# Replacements in a minibinder against an Arthrobacter STAS/SEC14 protein

The surface covered by this 63-residue minibinder lay on a STAS/SEC14 domain-containing protein from Arthrobacter and took in a helix face, an exposed strand edge and the nearby loops. All structures and effects on binding here were computational predictions, not measurements.

Target sequence: MDGQPQVTDVEAFTAGMRGSILWVKWSSSATVSEDMAVALIERADQICPNLCPPMLVELNGMVSLARGALHYFATGLNIAALALVGPSAVDRTLSQYFRQVHEPPFPTRHFEDHDEARAWLTNHPHSA

Starting binder: MSPEEFARLNREINEVVAEAERSWAAGEPPDPGWLEAFVRLVDQLPEGATIPFKDGRVLSFEN

The predicted pose of the binder on its target:
Amino acid sequence: MDGQPQVTDVEAFTAGMRGSILWVKWSSSATVSEDMAVALIERADQICPNLCPPMLVELNGMVSLARGALHYFATGLNIAALALVGPSAVDRTLSQYFRQVHEPPFPTRHFEDHDEARAWLTNHPHSA
Amino acid sequence: MSPEEFARLNREINEVVAEAERSWAAGEPPDPGWLEAFVRLVDQLPEGATIPFKDGRVLSFEN
């Protein structure tokens, strides 16, 4: 259907391929729980089975983040690199918290602008 | 935890983020221990606690 589709089919996030990039956008009211982390990881595997795509995530002002969810992302995402997009120092702090505390096995970087994020991810088309 | 201890933790967390923000705005990295300080402060928050940040966002680090 050709209505306003952005949020009608998702609980907490949308996810899909845009070119070679797996693009995720959290809902602005999202609670990023452990259950939501598992859901995102499963959806990423459905979209890109047996691939290791670069991933872009729009944080979009999500209001709750479980620390256990970050562990699931660090251990469960099969991606080449992760760009976290959000406009604030809080977004950047959370990104660095994720990197240092949860130590994901893929490069992770924060951007305020999704165009800069896309440019950076172009240099990480896949990784082990 | 008393309301005043909770308020102190929230202020200190926000101060760490604000100092990091100023460093980034100056094109410099924050002090080497800033993130460890952030982590130690967040770890002192009780279960169900939230962090009200100056940008209006309220985040919960709940398990």

The binder's first helix met target Ala89 and Arg92, and its second lay along Thr93, Gln96, Tyr97 and Gln100. Its second strand paired with the target's strand at Leu65. Each design was compared with the parent, meaning the best design up to that point.

## 1. Arginine 57 to glycine

Arg57, in the binder's second strand, rested against target Gly61 and Val90 and formed a salt bridge with Asp91. The glycine variant looked like a far worse binder than the parent in the prediction. Gly57 only grazed Val90, and contacts around target Ala89 shifted. Losing the charge pair probably hurt, as may glycine's flexibility within a strand.

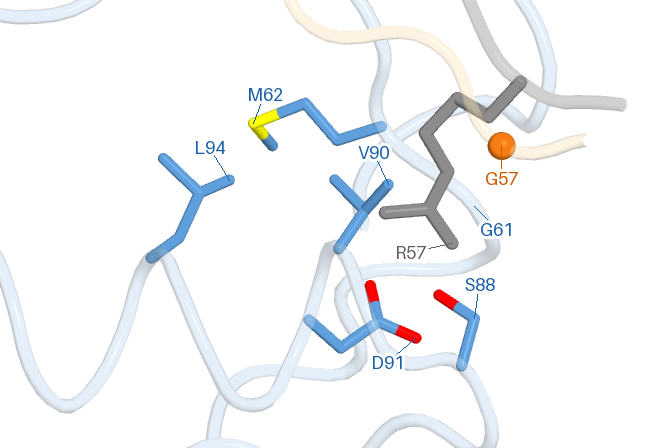
Arginine 57 to glycine near target Gly61, Val90 and Asp91, with the old side chain gray, the new one orange and target residues blue. Only one of the repeated predictions is pictured each time, with dashes for its possible hydrogen bonds; only those that persist from model to model count as bonds in the text.

## 2. Phenylalanine 38 to tyrosine and leucine 59 to arginine

Binder Phe38, in the second helix, touched target Thr93 and Tyr97, while Leu59, in the second strand, touched Val63, Ser64 and Leu94. The pair greatly weakened predicted affinity. No reliable placement of the binder emerged. Burying a hydroxyl or a charge in these largely nonpolar sites could have been costly, but neither replacement was tested alone.

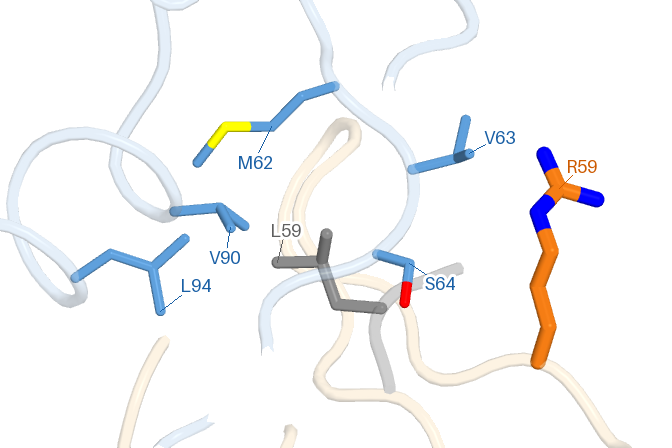
Leucine 59 to arginine, laid onto the parent's pose, near target Val63, Ser64 and Leu94.

## 3. Glutamate 62 to phenylalanine

Glu62, in the binder's second strand, only brushed target Leu65, Ala66 and Arg67. Against the parent, phenylalanine was predicted to leave binding about unchanged. Phe62 lay against Thr31, Ser64, Leu65 and Ala66, with backbone hydrogen bonds to Leu65 and Arg67. The contacts did not explain why this closer fit brought no gain.

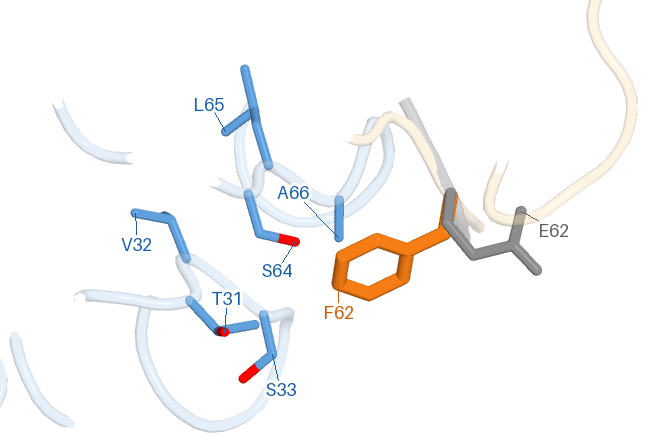
Glutamate 62 to phenylalanine beside target Thr31, Ser64, Leu65 and Ala66.

## 4. Glutamate 36 to phenylalanine

Glu36, in the binder's second helix, had marginal contact with target Gln100. The variant's modelled binding looked neither better nor worse than the parent's. Phe36 found no lasting partner, though binder Arg57 gained a hydrogen bond to the target's Met62 backbone. The ring probably sat too far out to be buried.

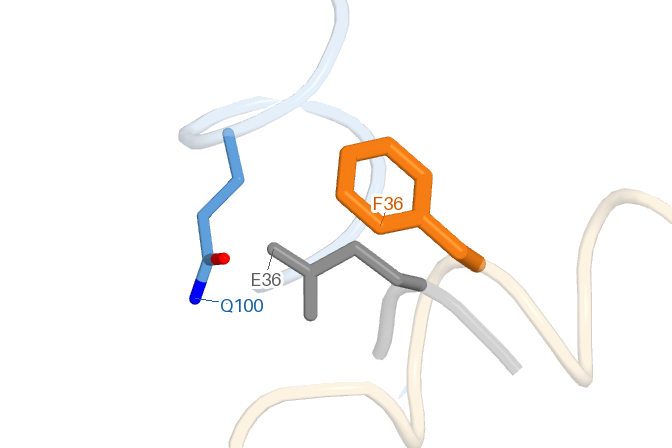
Glutamate 36 to phenylalanine near target Gln100.

## 5. Leucine 35 to lysine and valine 58 to asparagine

Leu35, in the binder's second helix, lay against target Gln96, Tyr97 and Gln100, while Val58, in the second strand, skimmed Val63. Computed affinity fell sharply, and the binder could not be positioned with confidence. Lysine put a charge into a packing site, and asparagine suits strands less than valine does, so either might have contributed.

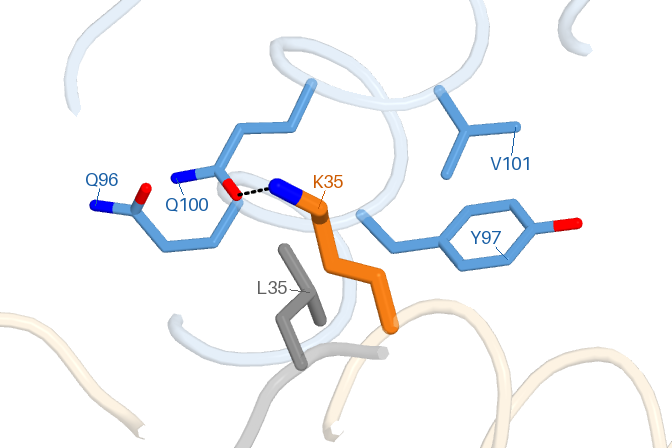
Leucine 35 to lysine beside target Gln96, Tyr97, Gln100 and Val101.

## 6. Leucine 35 to glutamine and valine 39 to alanine

Binder Leu35 and Val39, a helical turn apart, both touched target Tyr97, with Leu35 also reaching Gln96 and Gln100. Against the parent, the pair was predicted to make a much poorer binder. Gln35 hydrogen-bonded to Gln96 but lost Tyr97 and Gln100, while Ala39 still met Tyr97. Binder Val42 gained contacts with Arg67 and Tyr97, but Asp43 lost its salt bridge to Arg67. Thinner nonpolar cover over Tyr97 was a plausible cause, with neither replacement isolated.

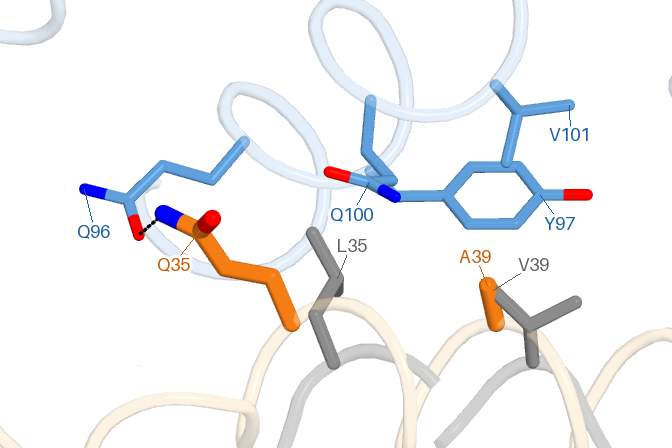
Leucine 35 to glutamine and valine 39 to alanine, facing target Gln96, Tyr97 and Gln100.

## 7. Aspartate 43 to glutamate

Asp43, in the binder's second helix, formed a salt bridge with target Arg67. The glutamate variant looked about as good a binder as the parent in the prediction. The longer side chain kept its charge but only brushed Arg67, suggesting that this particular bridge contributed little.

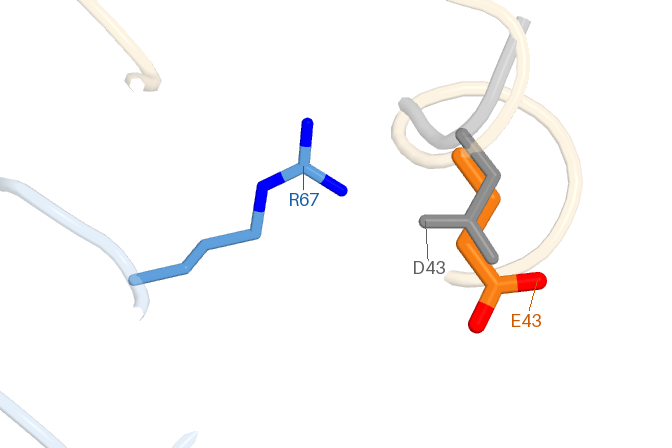
Aspartate 43 to glutamate beside target Arg67.

## 8. Leucine 35 to phenylalanine

Binder Leu35 sat against target Gln96, Tyr97 and Gln100. Phenylalanine left predicted affinity essentially as it was. The ring met the same residues, so the site apparently accepted a larger nonpolar group without rewarding the bulk.

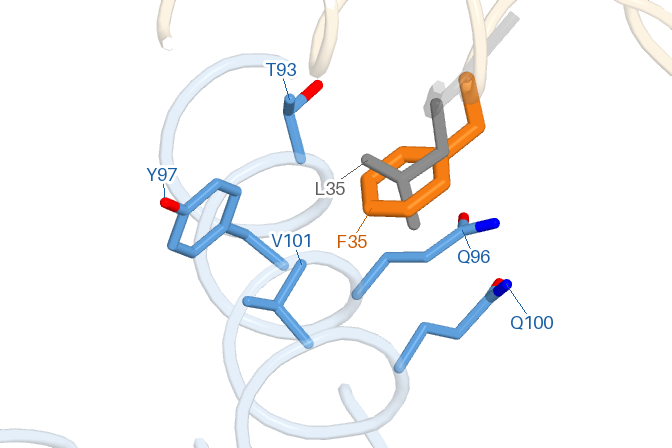
Leucine 35 to phenylalanine against target Gln96, Tyr97 and Gln100.

## 9. Asparagine 63 to glutamine

Asn63, the binder's last residue, grazed target Arg67 and Gly68. Against the parent, glutamine was predicted to make little difference. Gln63 made only a glancing contact with target Glu34, consistent with a loose chain end that contributed little either way.

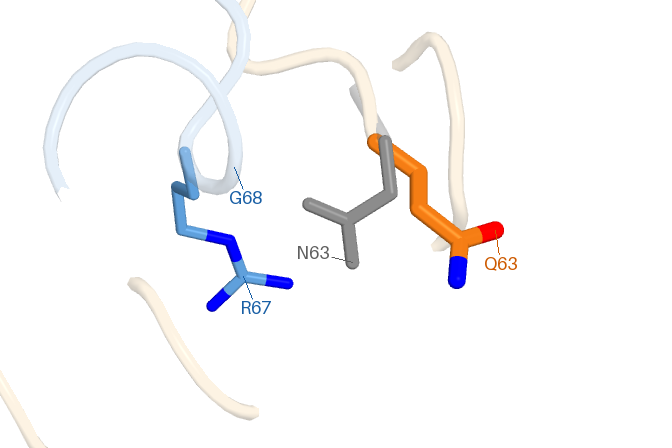
Asparagine 63 to glutamine near target Arg67 and Gly68.

## 10. Leucine 59 to histidine

Binder Leu59 nestled against target Val63, Ser64 and Leu94. The histidine variant was modelled as a worse binder than the parent. His59 gave up those contacts and leaned on Val90 instead. Its polar ring probably suited this greasy spot between strand and helix poorly, as arginine may have in design 2.

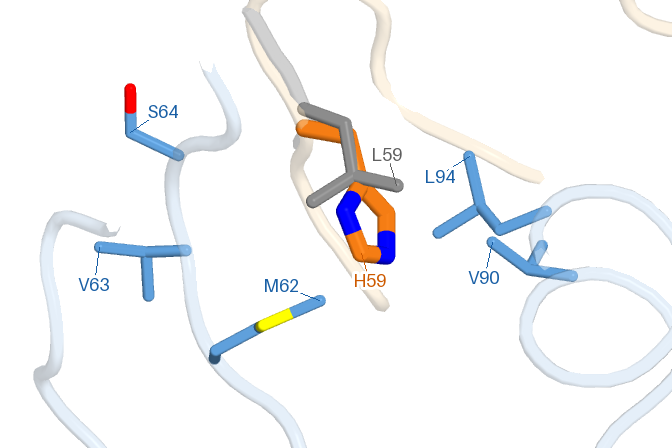
Leucine 59 to histidine among target Val63, Ser64, Val90 and Leu94.

## 11. Tryptophan 34 to tyrosine

Trp34, in the binder's second helix, covered target Thr93 and Gln96. The replacement left computed affinity about level. The smaller Tyr34 scarcely reached either residue, so close packing here seemed dispensable.

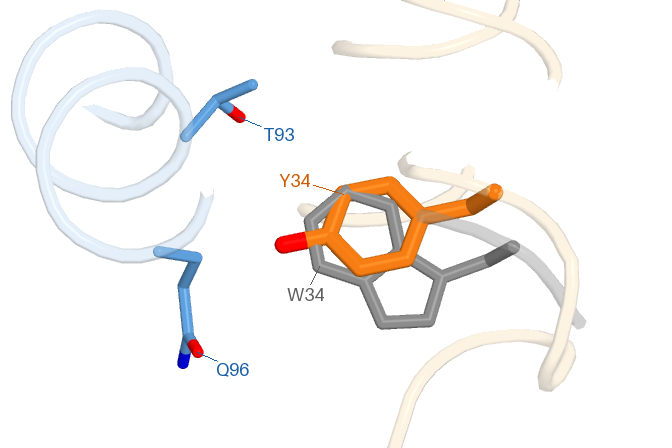
Tryptophan 34 to tyrosine near target Thr93 and Gln96.

## 12. Valine 39 to isoleucine

Binder Val39 touched target Tyr97. Against the parent, isoleucine was predicted to give a better binder. Ile39 kept Tyr97 and also reached Gln100 and Val101, so its extra carbon probably buried more of the target helix in this setting. This design became the parent.

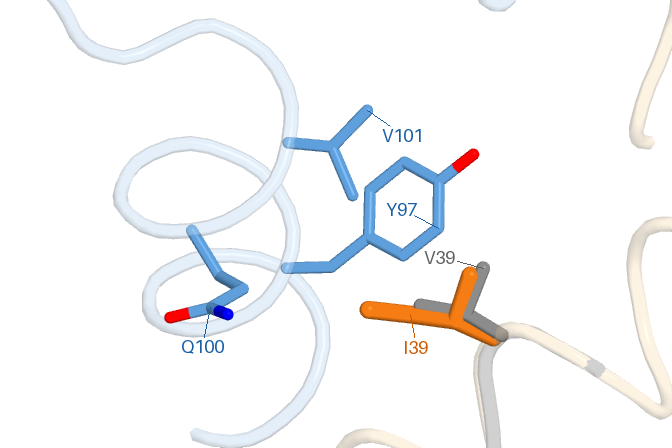
Valine 39 to isoleucine against target Tyr97, Gln100 and Val101.

## 13. Leucine 59 to phenylalanine

In the new parent, binder Leu59 touched target Val63 and Leu94. The variant's predicted binding looked no better or worse. Phe59 kept both and added Met62, Ser64 and Leu65, yet was not carried forward. Set beside histidine, it suggested that nonpolar character mattered more here than size.

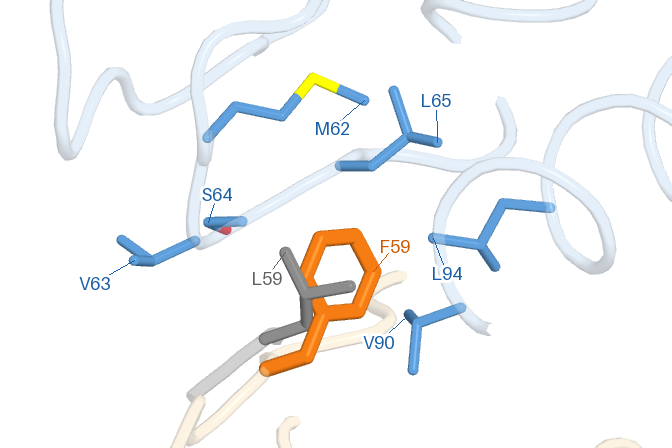
Leucine 59 to phenylalanine among target Met62, Val63, Ser64, Leu65 and Leu94.

## 14. Leucine 35 to methionine and valine 58 to arginine

Binder Leu35 now touched target Gln96 and Gln100, while Val58 skimmed Val63. Together the replacements improved predicted affinity. Met35 spanned Thr93, Gln96, Tyr97 and Gln100, whereas Arg58 still only brushed Val63. Binder Glu36 gained a hydrogen bond to Gln100, and Ile39 lost contact with that residue. Flexible, nonpolar methionine may have followed the helix surface better, but the credit could not be divided. Both replacements entered the parent.

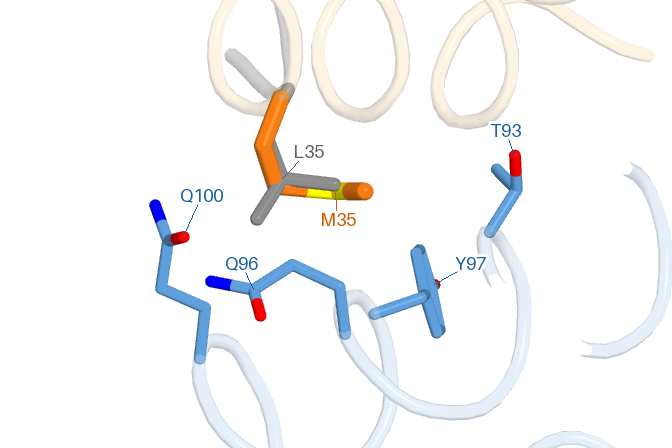
Leucine 35 to methionine along target Thr93, Gln96, Tyr97 and Gln100.

## 15. Isoleucine 39 to valine

Binder Ile39 lay against target Tyr97 and Val101. Against the parent, restoring valine was predicted to leave binding much the same. Val39 kept only Tyr97, and binder Glu36 lost its hydrogen bond to Gln100. Isoleucine's advantage apparently depended on context, perhaps because Met35 now covered Tyr97 too. The parent kept Ile39.

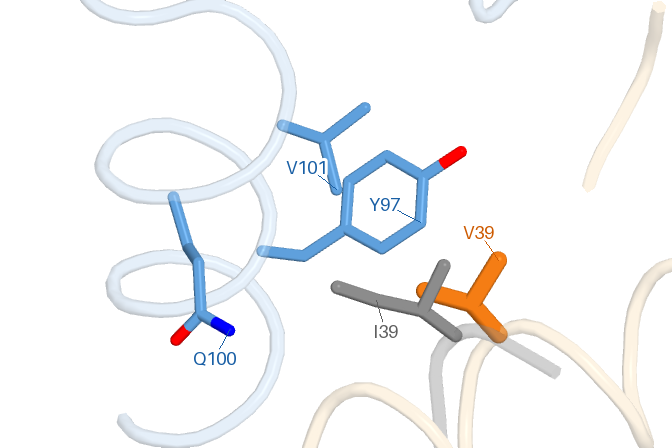
Isoleucine 39 to valine near target Tyr97, Gln100 and Val101.

## 16. Glutamate 62 to phenylalanine

In this parent, binder Glu62 touched target Ala66 and shared a backbone hydrogen bond with Arg67. The phenylalanine variant looked like a better binder in the prediction. Phe62 lay against Thr31, Leu65 and Ala66 and paired its backbone with both Leu65 and Arg67. Neighboring binder Phe61 gained contacts with Leu65 and Leu70, plus a backbone hydrogen bond to Arg67. Those Phe61 gains were absent in design 3, which may explain why the same replacement was neutral there. Phe62 was carried forward.

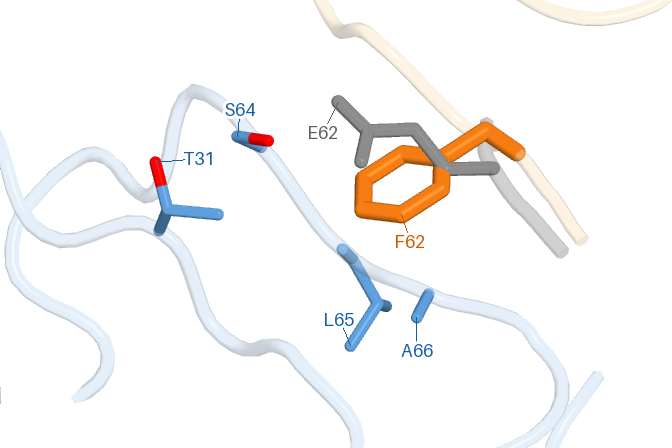
Glutamate 62 to phenylalanine against target Thr31, Leu65 and Ala66.

## 17. Isoleucine 39 to tyrosine and valine 42 to serine

In the binder's second helix, Ile39 touched target Tyr97 and Val101, and Val42 made a backbone hydrogen bond to Arg67. The pair weakened expected affinity severely. Tyr39 kept only Tyr97, while Ser42 retained the hydrogen bond. Binder Met35 lost Thr93 and Leu59 lost Val63, despite new hydrogen bonds elsewhere. A bulky ring at 39 or a small polar residue at 42 may have unsettled the helix.

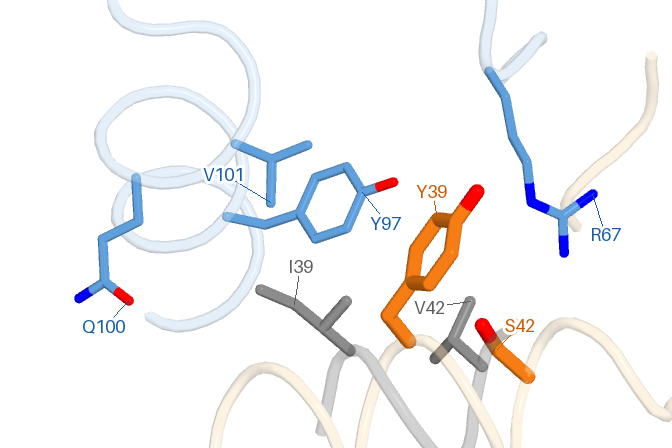
Isoleucine 39 to tyrosine and valine 42 to serine, near target Arg67, Tyr97 and Val101.

## 18. Valine 42 to threonine and aspartate 55 to proline

Binder Val42 made its backbone hydrogen bond to target Arg67, and Asp55, in the loop between the binder's strands, grazed Ser88 and Val90. Against the parent, the pair was predicted to give a far poorer binder. Thr42 kept the bond, but Pro55 had no stable contact. Along the second strand, Arg57 lost its hydrogen bond to target Met62, Leu59 lost Val63, and Phe61 lost Leu65. Proline may have distorted the turn, though a polar residue at 42, also present in design 17, could equally have been responsible.

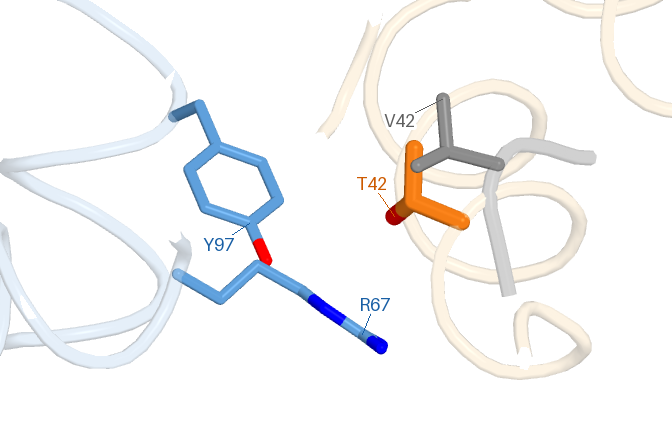
Valine 42 to threonine near target Arg67 and Tyr97.

## The final design and what the target favored

Design 16 was the best overall, with a confidently modelled interface and far better predicted binding than the start. It carried leucine 35 to methionine, valine 39 to isoleucine, valine 58 to arginine and glutamate 62 to phenylalanine.

Final binder: MSPEEFARLNREINEVVAEAERSWAAGEPPDPGWMEAFIRLVDQLPEGATIPFKDGRRLSFFN

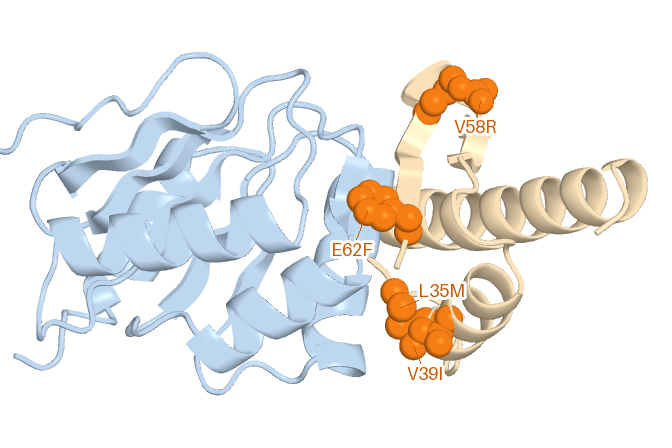
The final complex, with the target pale blue, the binder pale orange and side chains that differ from the start as orange spheres.

Along the target helix, the predictions favored nonpolar cover around Tyr97, supplied by binder Met35, Phe38 and Ile39. Leucine and phenylalanine also served at 35, and valine at 39 once Met35 and Arg58 were present.

At the target's strand edge, they favored backbone pairing through binder Ser60 and Phe62, with a nonpolar residue at 59 against Val63 and Leu94. Phe61 lay against Leu65, Leu70, Leu94 and Tyr97, though it was never varied, and the ring at 62 helped only in the later parent. Arg57, paired with target Asp91, appeared well worth keeping, while binder positions 34, 36, 43 and 63 tolerated the replacements tried.

The clearest things to avoid were glycine at 57 and a polar residue at 59. Polar residues at 35 or 42, tyrosine at 38 or 39, alanine at 39, proline at 55 and asparagine at 58 were suspect too, but appeared only in paired replacements. Overall, the predictions favored a binder that paired with the exposed strand, kept an arginine by Asp91 and fitted nonpolar side chains closely against Leu94 and Tyr97.